User: A tryptophan sits on a helix of my target, the bacterial HicB family antitoxin of a type II toxin-antitoxin system. What suits the surface around it?
Target: MPDLPAYAYRTSWSDRDGECVATCDEIPGLSGLAPTPGRAIEELEVTIRAWLDYLAAHGLPVPPPSAVPFRRHER
Starting antibody Fv: VH: EVQLQESGPGLVQPSQSLSITCTVSGFLLSYYFIHWVRQSPGKGLEWLGVISNDGDNQYNAAFISRLSISKDNSKSQVFFKMNSLQTNDTAIYFCVRLDLSRIAFDYWGQGTLVTVSA VL: DVLMTQTPLSLPVSLGDQASISCRSSQTLLDDYGFHAVEWYLQKPGQSPKLLIYKGSKRASGVPDRFSGSGSGTDFTLKISRVEAADLGVYYCFQNLHLPHTFGGGTKLEIK

Backbone model:
Amino acid sequence: MPDLPAYAYRTSWSDRDGECVATCDEIPGLSGLAPTPGRAIEELEVTIRAWLDYLAAHGLPVPPPSAVPFRRHER
Amino acid sequence: EVQLQESGPGLVQPSQSLSITCTVSGFLLSYYFIHWVRQSPGKGLEWLGVISNDGDNQYNAAFISRLSISKDNSKSQVFFKMNSLQTNDTAIYFCVRLDLSRIAFDYWGQGTLVTVSA
Amino acid sequence: DVLMTQTPLSLPVSLGDQASISCRSSQTLLDDYGFHAVEWYLQKPGQSPKLLIYKGSKRASGVPDRFSGSGSGTDFTLKISRVEAADLGVYYCFQNLHLPHTFGGGTKLEIK
């Protein structure tokens, strides 16, 4: 399977669901839920792959990553 | 308390344009796609088109020449416009939320009946 | 366009019966991830359709486990293990893999 775009992942704990929630900044409507942050990211990535295929089937643009590739913090 | 509510004209004359406003609450339009579906006795349920969370469109090819969908995220409103109506465009028109994770229509508006009659 | 053919058009039942509704597509609905891009909706009289099943077999939130979806490729089935009065209405299958997306013609579940 091709590599996903370098999306910006975030994880947090949901007290209501008793699970970790993973999201990405570029596609705010997607989430992955699992007992641990690493598993939540894995679930999110499955969802992202299916979603990008859906966008392609609709002729809709794939969101580009918002993060700049590795940058030195000094200018 | 996700809700979608269509507001349309009710009666339209042939050859005129149709405008429907879908007002949403309980979610942000920047997080979800909104699809449009209509239901008629002759053709049942028909998918018409979609506006993405980012405002991009895709339309059913049968309608693409006369259909446009737009939105205003800040007003939580989606606008459906279709030109050159004929009597066979009489239907109940729905705006419908697509959940991106499930890739399924998880919430439908109540629908608005549009009658095209001379 | 992908044709979605539902059978039967009308399904009379007694309460407590098992019901089975078929949907056949003119093209495969298997996606690259092993899920089927098929959904089932119930429209009760005077209401909008409501999602029951997505990805071929997954139940939507709040849908009782007496509803199950199955099938592969081009042949899909919705089963209701014990029909209740709240289950009466028209069931639609829907494909969301190919443009334009298309619905089946509906199956009316009604009391004998």

Advisor: That tryptophan is Trp51, numbering sequentially along each chain. All structures and binding effects here are predicted by a model, and none is an experimental finding. Each mutant is compared with the reference, the best design so far.

User: What about heavy-chain Asn57Phe? The asparagine, in CDR-H2, only grazes target Leu60.

Advisor: Predicted affinity is essentially unchanged, and the reference stays. Phenylalanine also just brushes Leu60, so it probably buries little extra surface.

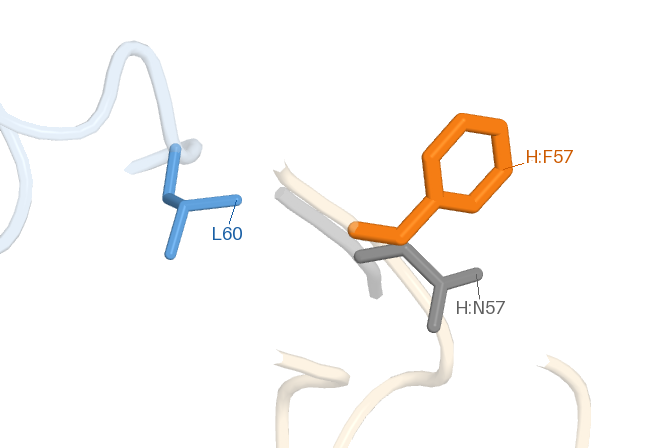
Heavy-chain Asn57Phe near target Leu60, with the old side chain gray, the new one orange and target residues blue. In every panel, a dashed line is a polar contact in that particular model; the discussion ignores those that don't recur across predictions.

User: Light-chain Tyr33Val? This CDR-L1 tyrosine lies against target Met1, Arg49 and Ala50, and hydrogen-bonds to Asp53 and the Arg49 backbone.

Advisor: The mutant scores above the reference and replaces it. Valine gives up Met1 and both hydrogen bonds but keeps Arg49 and Ala50, while light-chain Phe35 gains target Val46. A smaller side chain may let the loop settle against the helix.

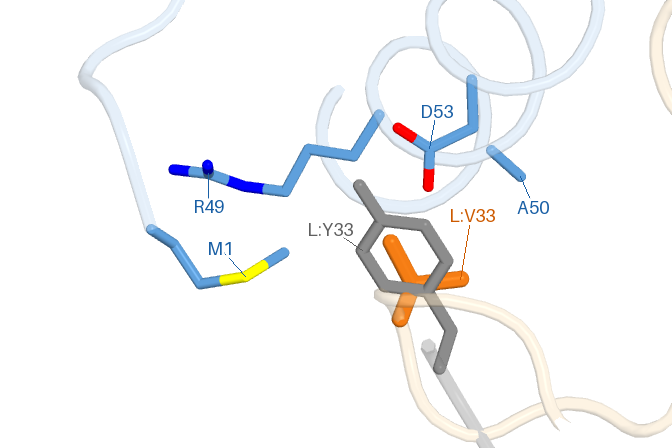
Light-chain Tyr33Val with target Met1, Arg49, Ala50 and Asp53.

User: Heavy-chain Ile103Trp? The isoleucine, in CDR-H3, nestles against target Ala50, Trp51 and Tyr54.

Advisor: Predicted affinity decreases sharply, so isoleucine stays. The mutant cannot be placed reliably on the target; the indole may be too bulky for this spot.

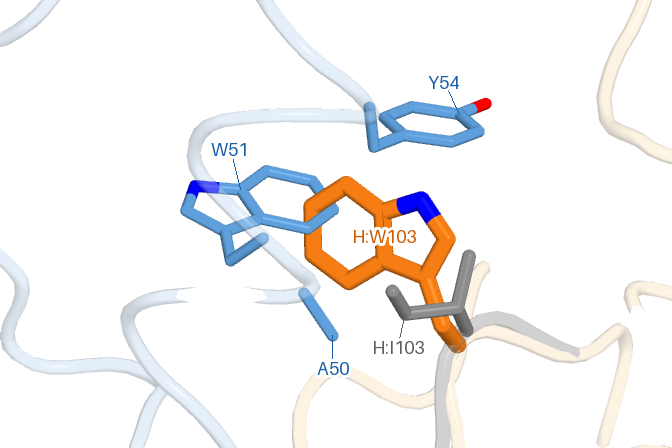
Heavy-chain Ile103Trp, overlaid on the reference pose, with target Ala50, Trp51 and Tyr54.

User: And heavy-chain Asp56Trp, where CDR-H2 rests on target Pro61?

Advisor: That is predicted to be harmful and is dropped. Tryptophan still touches Pro61, and although aromatic rings often stack well on proline, the contacts leave this decline unexplained.

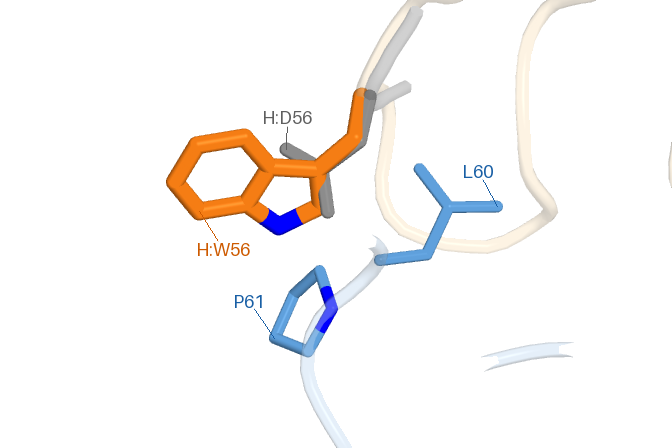
Heavy-chain Asp56Trp beside target Leu60 and Pro61.

User: Heavy-chain Gln58Lys? This CDR-H2 glutamine leans on target His58 and hydrogen-bonds to its backbone.

Advisor: Predicted affinity increases, making this the reference. Lysine keeps the hydrogen bond and now lies against Leu60. Light-chain Val33 gains target Asp53, though light-chain Asp31 also nears that like charge. Lysine's long hydrocarbon stem plausibly suits the leucine while its amine reaches the backbone.

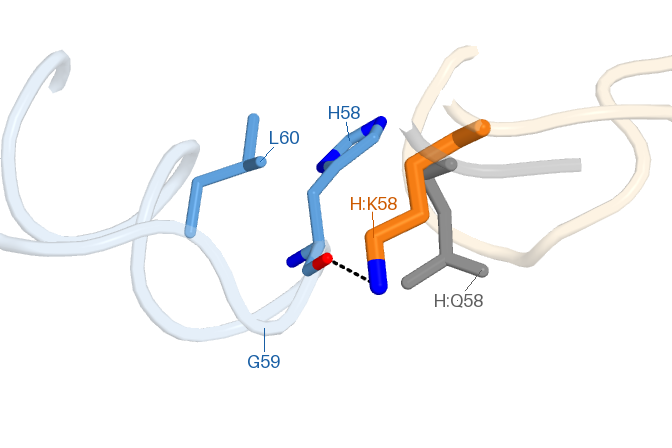
Heavy-chain Gln58Lys with target His58, Gly59 and Leu60.

User: What does heavy-chain Ile103Leu do at the patch of target Ala50, Trp51 and Tyr54?

Advisor: It scores far below the reference and is discarded. Leucine touches the same residues, but heavy-chain Lys58 shifts from target Leu60 to His58 and loses its backbone hydrogen bond. Since the two isomers differ in branching, exact shape seems to matter.

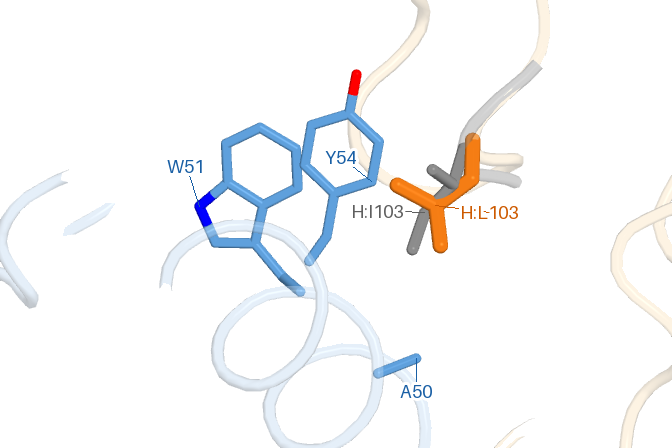
Heavy-chain Ile103Leu against target Ala50, Trp51 and Tyr54.

User: Heavy-chain Ser101Gly? The CDR-H3 serine hydrogen-bonds to the backbone of target Ser31.

Advisor: Predicted affinity decreases, and serine is retained. Glycine merely skims target Leu30 and Thr47. Heavy-chain Leu100 loses target Gly29 and heavy-chain Lys58 loses its hydrogen bond, although heavy-chain Asp56 picks up target Pro61. Removing a polar anchor and adding flexibility probably loosens the loop.

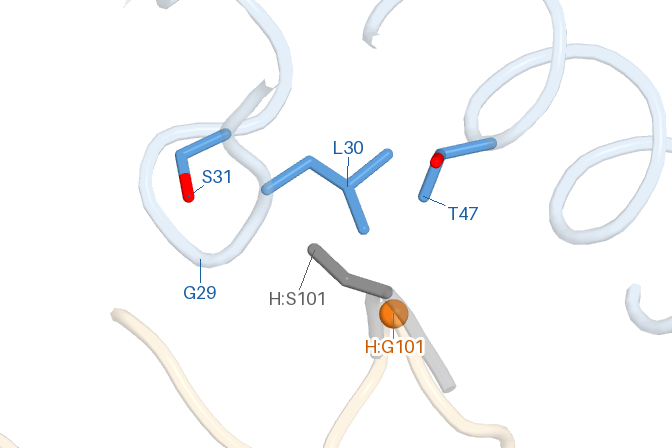
Heavy-chain Ser101Gly with target Gly29, Leu30, Ser31 and Thr47.

User: How about heavy-chain Leu98Gln with light-chain Asp32Asn? The CDR-H3 leucine contacts target Trp51 and Tyr54, and the CDR-L1 aspartate sits near target Asp53.

Advisor: The pair is predicted to be helpful, and both mutations enter the reference. Glutamine keeps both aromatic contacts and adds a hydrogen bond to Tyr54, while asparagine replaces a like-charge encounter with a hydrogen bond to Asp53. Nearby, target Tyr54 trades heavy-chain Phe33 for light-chain Asn96, and target His58 hydrogen-bonds to the light-chain Leu97 backbone instead of light-chain His101. Either mutation, or both, could account for the gain.

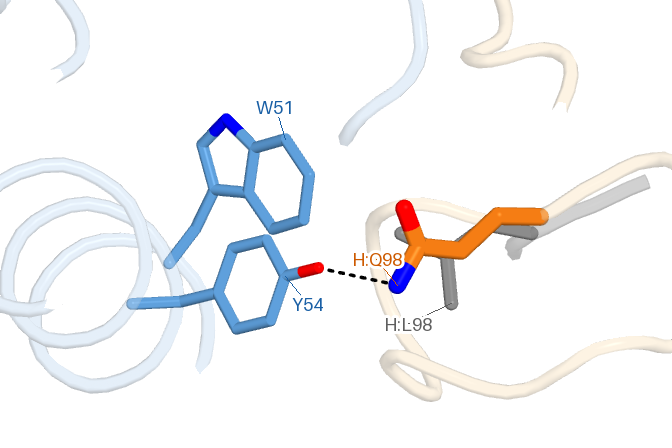
Heavy-chain Leu98Gln with target Trp51 and Tyr54.

User: Heavy-chain Ile103Thr with light-chain Asn32Tyr? The isoleucine covers target Ala50, Trp51 and Tyr54, and the asparagine bonds to target Asp53.

Advisor: Predicted affinity decreases steeply, and neither is kept. Threonine, branched like isoleucine but smaller and polar, loses Ala50. Tyrosine touches Asp53 without the hydrogen bond, and the light-chain Leu97 bond to target His58 disappears. Both substitutions may contribute, but their shares cannot be separated.

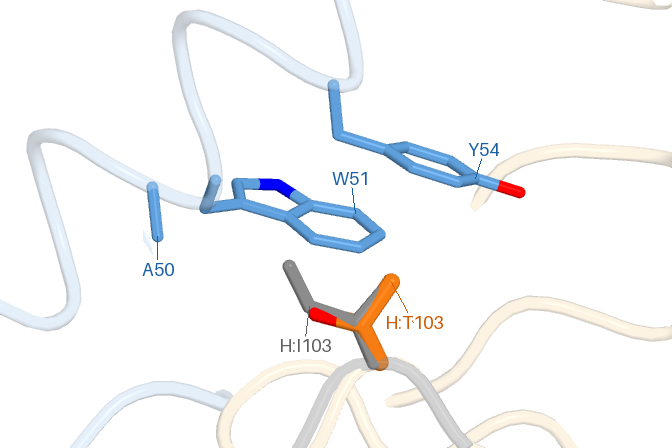
Heavy-chain Ile103Thr with target Ala50, Trp51 and Tyr54.

User: And heavy-chain Ile103Phe with light-chain Asn32His, starting from those same contacts?

Advisor: This mutant scores far below the reference, which stands. Phenylalanine loses target Tyr54, histidine hardly reaches Asp53, and heavy-chain Gln98 comes off target Trp51. The ring may crowd the site, though the lost Asp53 hydrogen bond could matter too.

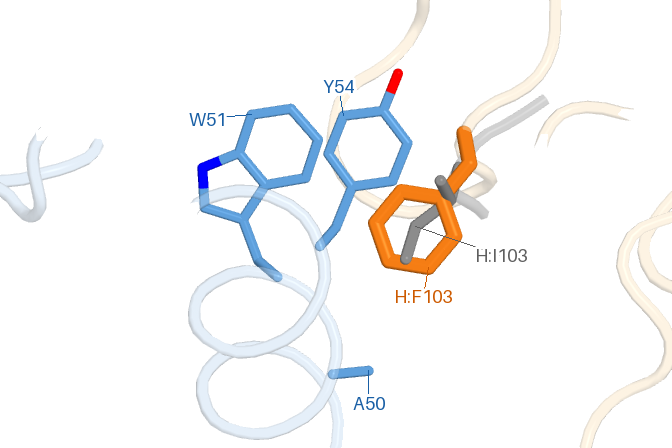
Heavy-chain Ile103Phe with target Ala50, Trp51 and Tyr54.

User: Heavy-chain Phe33Ala? This CDR-H1 ring sits against target Trp51, Leu55 and Leu60.

Advisor: The mutation is predicted to be harmful and is left out. Alanine makes no lasting target contact, and light-chain His101 stops packing against target Tyr54. A methyl group presumably cannot cover the hydrophobic patch as the ring does.

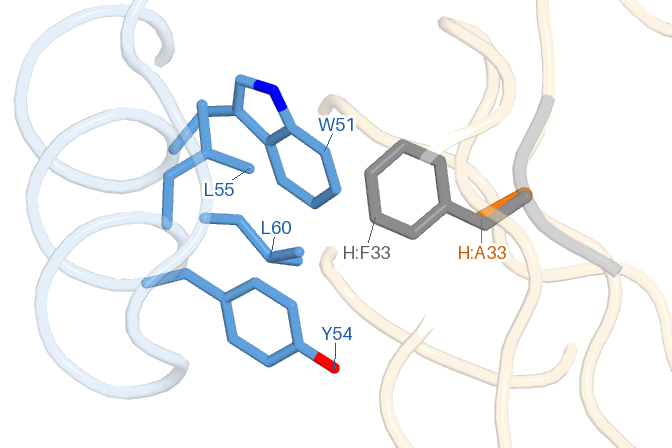
Heavy-chain Phe33Ala with target Trp51, Tyr54, Leu55 and Leu60.

User: Heavy-chain Ser30Thr, at a CDR-H1 position with no consistent target contact?

Advisor: It scores level with the reference, so serine remains. Threonine does not engage the target either, which likely explains the indifference.

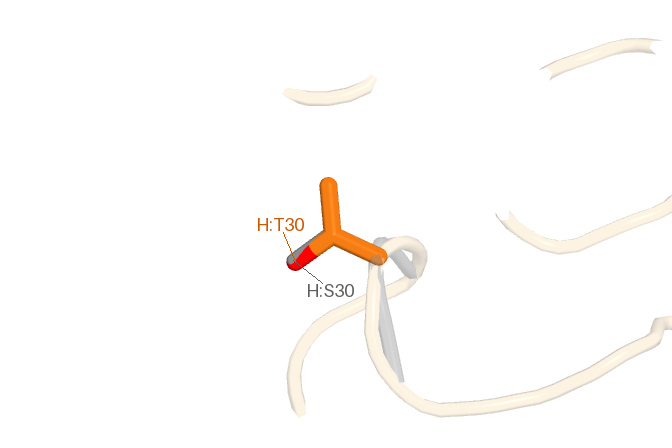
Heavy-chain Ser30Thr, with no target residue near enough to draw.

User: Light-chain Leu97Lys with light-chain Leu99Glu? In CDR-L3, Leu97 hydrogen-bonds through its backbone to target His58, and Leu99 rests against that histidine.

Advisor: Together they are predicted to be harmless, but offer no gain and are not adopted. Lysine only brushes target Ala57 and His58, glutamate keeps the His58 contact, and heavy-chain Lys58 loses target Gly59. This edge may tolerate charge, or the two effects may cancel.

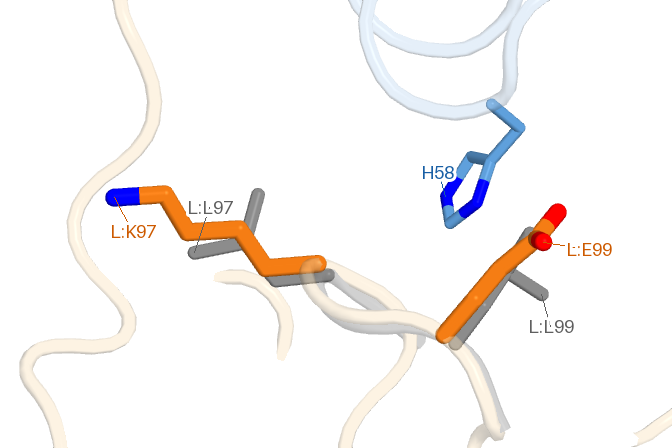
Light-chain Leu97Lys and Leu99Glu beside target His58.

User: Heavy-chain Phe33Asp, replacing the ring that meets target Trp51, Leu55 and Leu60?

Advisor: Predicted affinity decreases greatly, so phenylalanine stays. No dependable binding pose emerges. Aspartate probably adds the cost of burying a charge to the packing loss seen with alanine.

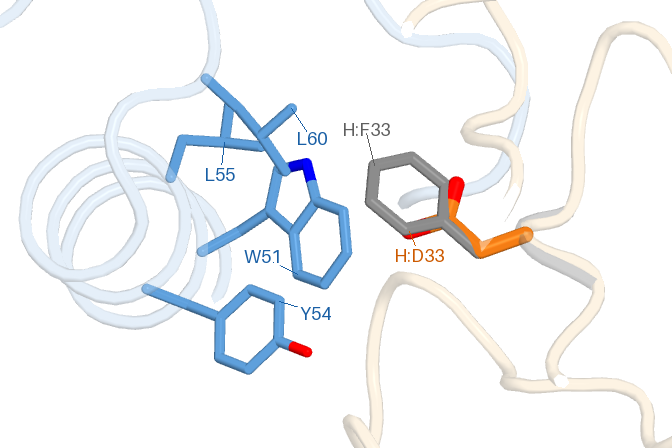
Heavy-chain Phe33Asp, overlaid on the reference pose, with target Trp51, Tyr54, Leu55 and Leu60.

User: Light-chain Asp31Asn? This CDR-L1 aspartate lies close to the negative charge of target Asp53.

Advisor: Predicted affinity holds about steady, as does the reference. Asparagine scarcely contacts Asp53, light-chain Asn32 no longer packs against it, and light-chain Phe35 loses target Val46. Any relief from repulsion may be small or offset by those losses.

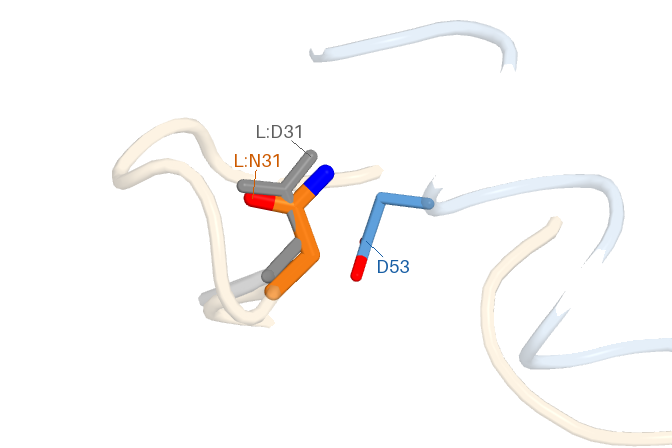
Light-chain Asp31Asn near target Asp53.

User: Which design comes out best, and what does this target want?

Advisor: The best carries heavy-chain Gln58Lys and Leu98Gln with light-chain Asp32Asn and Tyr33Val. It scores far above the start, with a confidently modelled interface.
Final design: VH: EVQLQESGPGLVQPSQSLSITCTVSGFLLSYYFIHWVRQSPGKGLEWLGVISNDGDNKYNAAFISRLSISKDNSKSQVFFKMNSLQTNDTAIYFCVRQDLSRIAFDYWGQGTLVTVSA VL: DVLMTQTPLSLPVSLGDQASISCRSSQTLLDNVGFHAVEWYLQKPGQSPKLLIYKGSKRASGVPDRFSGSGSGTDFTLKISRVEAADLGVYYCFQNLHLPHTFGGGTKLEIK

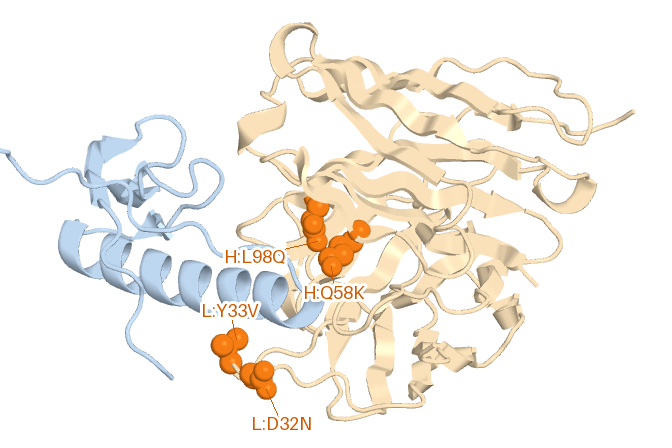
The final complex, with the target pale blue, the binder pale orange and side chains that differ from the start as orange spheres.

The predictions favor close hydrophobic packing around target Trp51 and Tyr54: isoleucine at heavy-chain 103, whose shape appears critical, and phenylalanine at heavy-chain 33, reaching target Leu55 and Leu60. Around that core they favor serine at heavy-chain 101 for the target Ser31 backbone, lysine at heavy-chain 58 along target Gly59 and Leu60, and a compact valine at light-chain 33 against the helix. Neutral amides at heavy-chain 98 and light-chain 32, supported only as a pair, hydrogen-bond to target Tyr54 and Asp53.

They argue against replacing heavy-chain Ile103 even with leucine, putting alanine or aspartate at heavy-chain 33, glycine at heavy-chain 101, or tryptophan at heavy-chain 56. Changes at the fringe, such as heavy-chain 30 and 57, bring little predicted benefit.